# Designing a nanobody against a Prevotella chorismate binding enzyme

The target is a chorismate binding enzyme from Prevotella, possibly a single domain of it.

Target sequence: MCRFIETIRVERGVVSNAAYHLRRMNATRKHFWGDARELRMEDFATAIDPRMDCAKLRFEYDGTDIYNLSCTPYSRRTVRSLRLVTDNGIDYSYKSADRSALDRLKAMRDGSDEVIIVRNGLLTDTSYTNIALFDGCEWLTPKSPLLAGTQRASLIDRQRLREVDIRSDDLWSFDYIALFNAMMNLGEMILPVRTSVKRK

Starting nanobody, numbered sequentially: EVQLVESGGGLVQPGGSLRLSCAASGRTSGINSMGWFRQAPGQEREFVALINLKTGSLDYSDSAKGRFTISRDNAKNTVYLQMNSLKPEDTGVYFCAALGSDPDDDDYWGQGTQVTVSS

Modelled complex:
Amino acid sequence: MCRFIETIRVERGVVSNAAYHLRRMNATRKHFWGDARELRMEDFATAIDPRMDCAKLRFEYDGTDIYNLSCTPYSRRTVRSLRLVTDNGIDYSYKSADRSALDRLKAMRDGSDEVIIVRNGLLTDTSYTNIALFDGCEWLTPKSPLLAGTQRASLIDRQRLREVDIRSDDLWSFDYIALFNAMMNLGEMILPVRTSVKRK
Amino acid sequence: EVQLVESGGGLVQPGGSLRLSCAASGRTSGINSMGWFRQAPGQEREFVALINLKTGSLDYSDSAKGRFTISRDNAKNTVYLQMNSLKPEDTGVYFCAALGSDPDDDDYWGQGTQVTVSS
């Protein structure tokens, strides 16, 4: 495991959730390379093009440097259908540039547009988003996601999500599922569970 | 934009070997991983093996470990699956897949090649 990714939403030069991104990348660097200097906004801000309405700022990093820095127009993928897949051994607790485990699970979507990953009977993430389930009153998010997303952290701090264990068997009692990540805010991609998630 | 062509399937006796090939063409610069999936009649598609084209990292399903080997030839944009000690349970259509590193990109699939293991 050599490199990690940050993907950051930038709208007309304004960086979304900057503090959450800096905290996560510096915590990762401290964990793997204890003496690495803290990265700052200045280390990657030069790639930002303020003329873009919505841009994806993306780079890889290790304990030494930033690599493959880019800022490109963002267009959201369409997801209309989901399928449950199980991987009890998956570990993606740091946002590794090696996405092979997630890529493999996504490839098992078998005609659906995306997967919901189940670990030890509990819902976690899709291949590229955190999730939240609407129970008729509030949004609930898996207590133990695969990846602690930056927008997820922001939403929890703002009390927009409540963390609970959600069993895969209980999924069908929820009205809606929301998919969200650093590039897609809560509410931008919402699907009705009963018609969008393939049973079995 | 990316085309995948599998070859090397066929009929083989239990205990035999086959080598599958998958040639990639088109705009291959966005591909991060390539690998193999299989589907038996009446079953869901299942993972077999994957190679990360940037790191060389290999991943195998439990059923493939110790019997199958995935490898690549970067000069030819080709990925291989060497299948040894084949069992009737390995029968199915083997699909090559090319997976992007960015989840916003599409995956690409070949048409599949039939592998039949029977006496």

All structures and binding effects here were computed, not measured, and may be mistaken.

## Trial 1: S101E and D104S

Substituting S101E and D104S in CDR3 gave a predicted loss against the starting design. Binder S101 had grazed target R58 and R99, while binder D104 formed a salt bridge with target K56. Serine cannot keep that charge pairing, but the variant had no reliable pose, and neither substitution could be blamed individually.

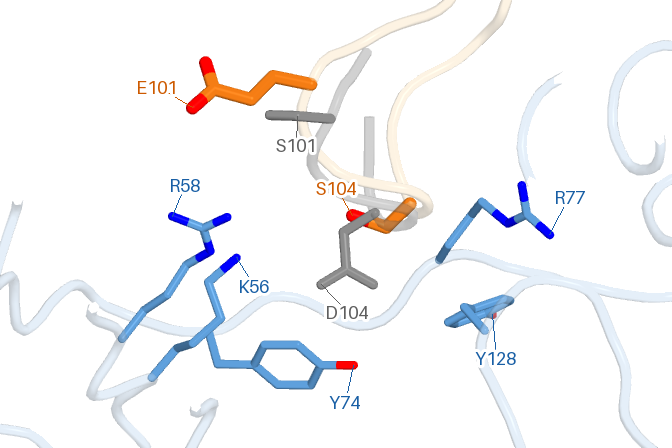
D104S and S101E near target K56, R58 and Y74, with old side chains gray, new ones orange and target residues blue. Only one of the repeated predictions is pictured each time, with dashes for its possible hydrogen bonds; the text goes by what most predictions agree on, which may be fewer bonds.

## Trial 2: S101I

S101I also produced a predicted loss. A branched, hydrophobic side chain may sit poorly where serine had brushed target R58 and R99, though no dependable pose emerged to confirm this.

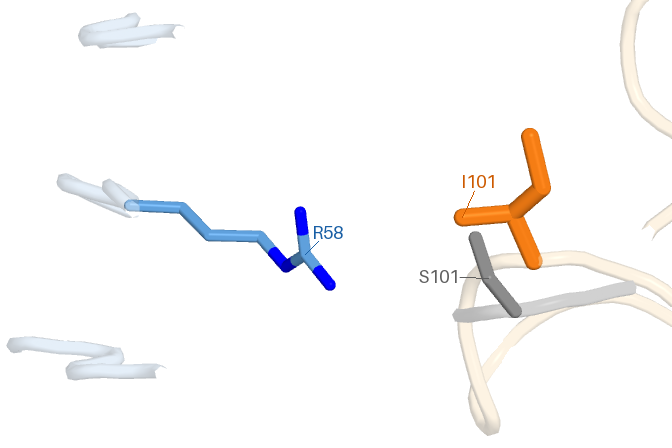
S101I beside target R58.

## Trial 3: S33D, N52H, P103E and D104W

Together, S33D, N52H, P103E and D104W brought a predicted loss. Binder S33 in CDR1 had lightly touched target S100 and D103, and binder N52 in CDR2 had hydrogen-bonded to target D98 and S100. Binder P103 had rested on target R99 and Y128, while binder D104 paired with target K56. The variant could not be placed confidently, leaving the cause unresolved.

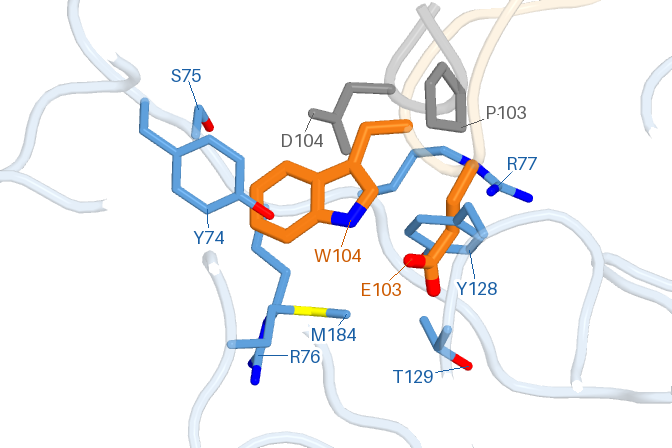
P103E and D104W laid onto the earlier pose, near target Y74, R77 and Y128.

## Trial 4: S101E

On its own, S101E delivered a large predicted gain and became the best design so far. The glutamate's own contacts did not explain this, since it lay near the like-charged target E60.

However, the pose shifted. Binder S33 gained a hydrogen bond to target D103, framework E44 a salt bridge with target K198, and framework R45 a backbone hydrogen bond with target G111. These may have outweighed the contacts lost by binder F47, D105 and W109. The contrast with trial 1 suggested that D104S had been costly there.

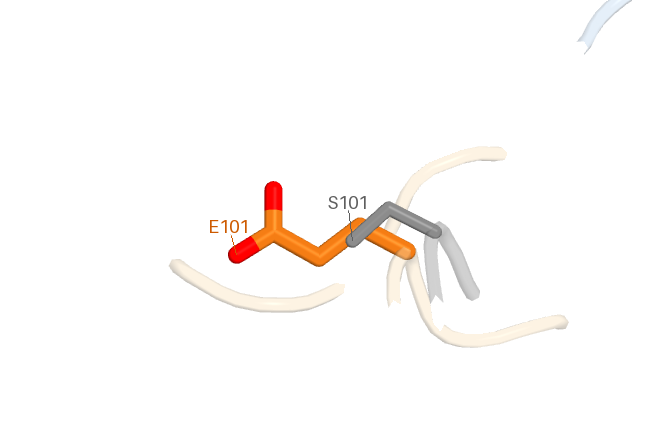
S101E, with no target residue close enough to be drawn.

## Trial 5: P103E

With P103E added to the S101E design, the predicted loss was large. Proline had packed against target R99 and Y128 and made a backbone hydrogen bond to target R77. Glutamate kept only the Y128 contact but formed salt bridges with target R58 and K95. The pose moved, breaking the links from binder E44 to target K198 and binder R45 to target G111. In this background, attractive local chemistry apparently cost too much elsewhere.

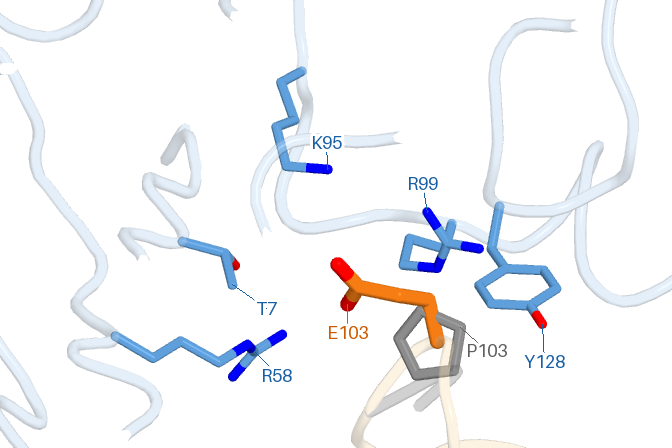
P103E among target R58, K95, R99 and Y128.

## Trial 6: S33T, N52G, P103M and D107E

Combining S33T, N52G, P103M and D107E led to a large predicted loss. The substitutions put at risk binder S33's hydrogen bond to target D103, the proline's packing, and binder D107's salt bridges with target K106 and R109. Binder N52 had made only glancing contact. Without a trustworthy pose, the damage could not be traced.

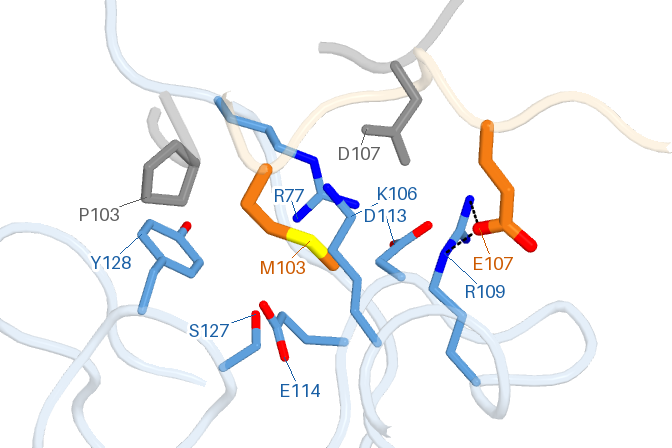
P103M and D107E near target R77, K106, R109 and Y128.

## Trial 7: D104G

D104G caused a large predicted loss. The aspartate had paired with target K56 and packed against target Y74. Glycine has no side chain for either job and loosens the loop, which may be why no convincing pose was found.

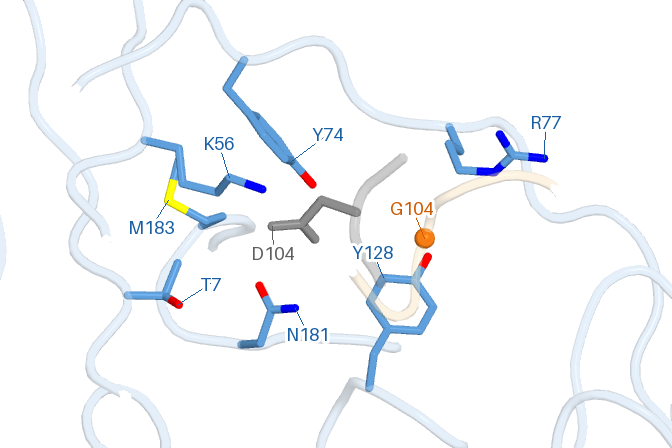
D104G near target K56, Y74 and R77.

## Trial 8: S33Q, L99K, D102P and P103L

A large predicted loss followed S33Q, L99K, D102P and P103L. Binder S33 and L99 had both contacted target D103, binder D102 had paired with target K56, and binder P103 had packed against target R99 and Y128. Removing an acid and moving the proline could have disrupted CDR3, but the pose was too uncertain to tell.

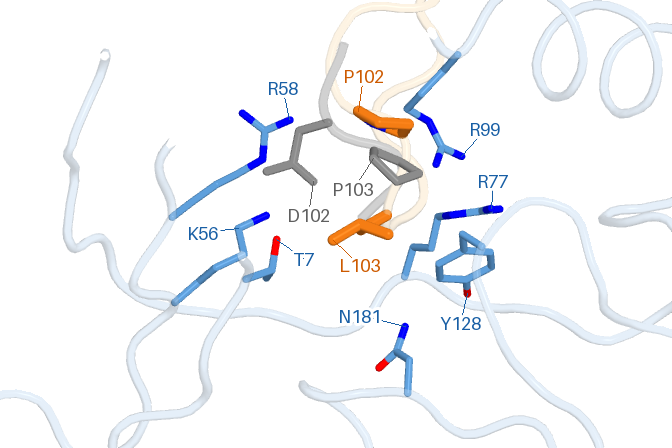
P103L and D102P laid onto the earlier pose, near target K56, R58 and Y128.

## Trial 9: L50R, L99I, D104N and D105I

The variant carrying L50R, L99I, D104N and D105I showed a large predicted loss. Both binder leucines had packed against target D103, while binder D104 paired with target K56 and binder D105 skimmed target K56 and R77. Stripping negative charge from a loop facing basic residues plausibly contributed, although no pose was reliable.

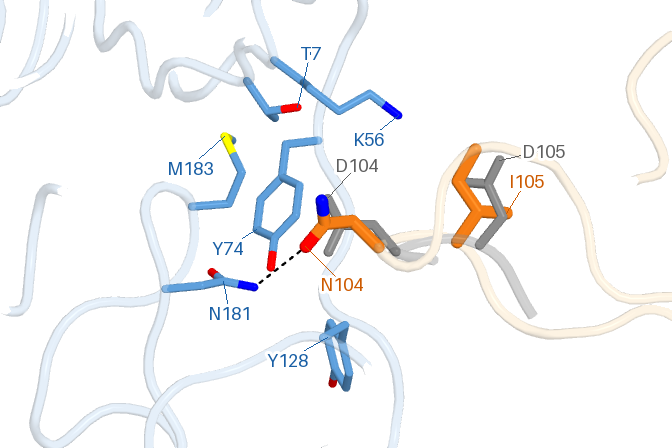
D104N and D105I near target K56, Y74 and Y128.

## Trial 10: D105E

Lengthening a side chain with D105E gave a large predicted loss. Faint contacts with target K56 and R77 became equally faint ones with target R77 and K106, explaining little. The backbone bond between binder R45 and target G111 disappeared, so the effect may have been indirect.

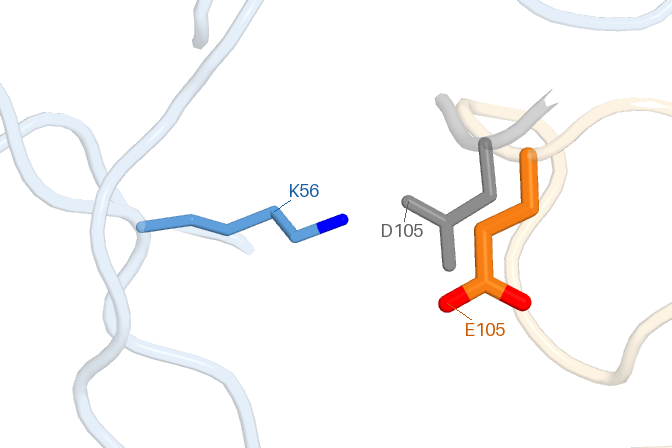
D105E beside target K56.

## Trial 11: P103D

For P103D, the predicted loss was again large. Aspartate kept the packing against target Y128 but gave up target R77 and R99, without making the salt bridges of the longer glutamate. Binder E101 now paired with target R58, yet the shifted pose lost the framework links to target K198 and G111, as in trial 5.

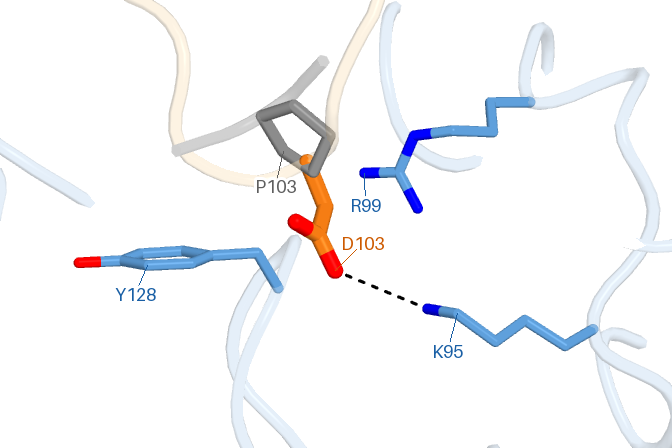
P103D near target K95, R99 and Y128.

## Trial 12: N52H and K54Y

N52H and K54Y in CDR2 yielded a predicted gain, and both joined S101E in the best design so far. Asparagine had only brushed target S100 and D103, whereas the larger histidine ring packed against S100. Neither lysine nor tyrosine at binder position 54 made steady contact. Closer packing is a plausible explanation, but the substitutions were not tested separately.

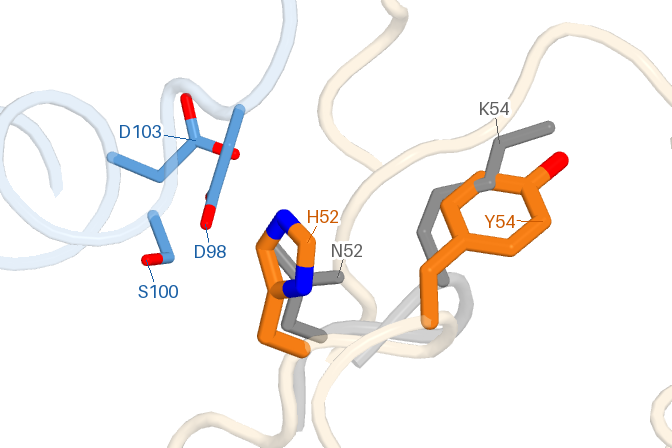
N52H and K54Y near target D98, S100 and D103.

## Trial 13: P103N and D104G

Adding P103N and D104G to that design resulted in a predicted loss. Asparagine made only slight contact with target Y128, and glycine lost the salt bridge with target K56 and the firm packing against target Y74. Binder Y54 and T55 settled against target D98, apparently without making up for the looser CDR3.

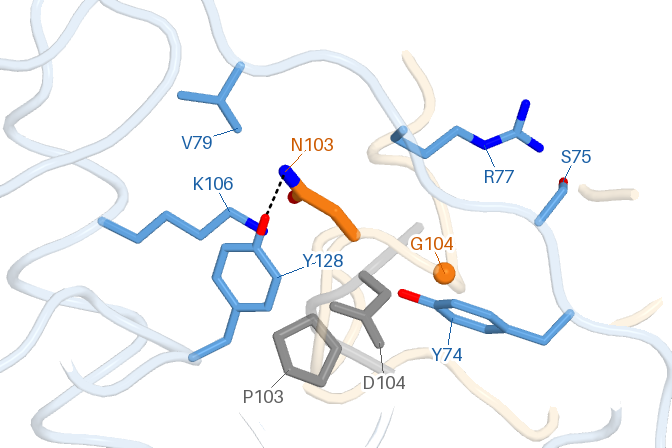
P103N and D104G near target Y74, R77 and Y128, with the old binder laid onto the new pose.

## Trial 14: D104G

Tried alone on the same design, D104G gave a large predicted loss. Glycine merely grazed target R77 and Y128. Binder D105 took over the pairing with target K56, but binder E44 lost its salt bridge with target R83. A nearby acid thus seemed an inadequate replacement, perhaps because binder D104 also helped position the nanobody.

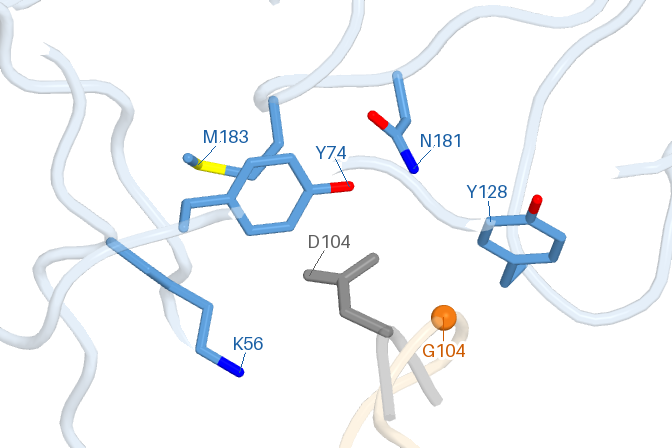
D104G near target K56, Y74 and Y128.

## Trial 15: N32S, T55N, E101S and P103E

N32S, T55N, E101S and P103E together made a predicted gain, and all were kept. Light touches became hydrogen bonds, from binder S32 to target D103 and from binder N55 to target D98 and S100. Restoring binder S101 removed the like charge near target E60 while keeping a backbone bond to target R58. Binder E103 hydrogen-bonded to target T7, paired with target R58 and K95, and packed against target Y128.

Unlike in trial 5, binder E44 kept its link to target K198. Glutamate may suit binder position 103 better without another at 101, but no variant isolated this.

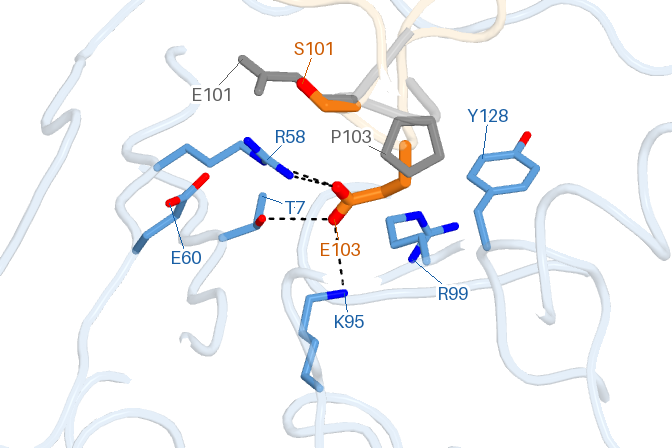
P103E and E101S near target R58, E60, K95 and Y128.

## What the predictions favor

Trial 15 gave the best design overall, a large predicted gain over the start, with a confidently modelled interface. It carried N32S, N52H, K54Y, T55N and P103E.

Final sequence: EVQLVESGGGLVQPGGSLRLSCAASGRTSGISSMGWFRQAPGQEREFVALIHLYNGSLDYSDSAKGRFTISRDNAKNTVYLQMNSLKPEDTGVYFCAALGSDEDDDDYWGQGTQVTVSS

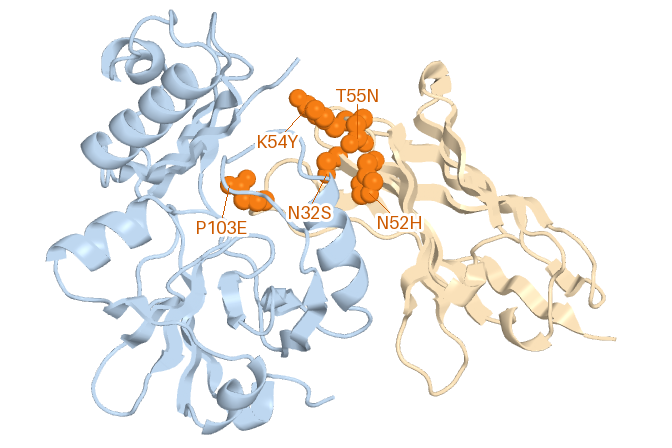
The final complex, with the target pale blue, the binder pale orange and side chains differing from the start as orange spheres.

The predictions favor an acidic CDR3 against the target's basic residues. Binder D102 and D104 paired with target K56, binder E103 with target R58 and K95, and binder D107 with target K106 and R109. Aspartate at binder position 104 had the clearest support, since every variant replacing it lost ground.

Around target D98, S100 and D103, the models favor small hydrogen-bonding side chains at binder positions 32, 33 and 55, with packing from binder L50, H52, Y54 and L99. The framework contributed too: binder F37 and F47 covered target A107, binder E44 paired with target R83 and K198, and binder D59 with target R104.

The predictions argue against glycine at binder position 104, isoleucine at 101 and glutamate at 105. They also discourage an acid at 103 alongside binder E101, where new local contacts came at the expense of framework contacts across the interface.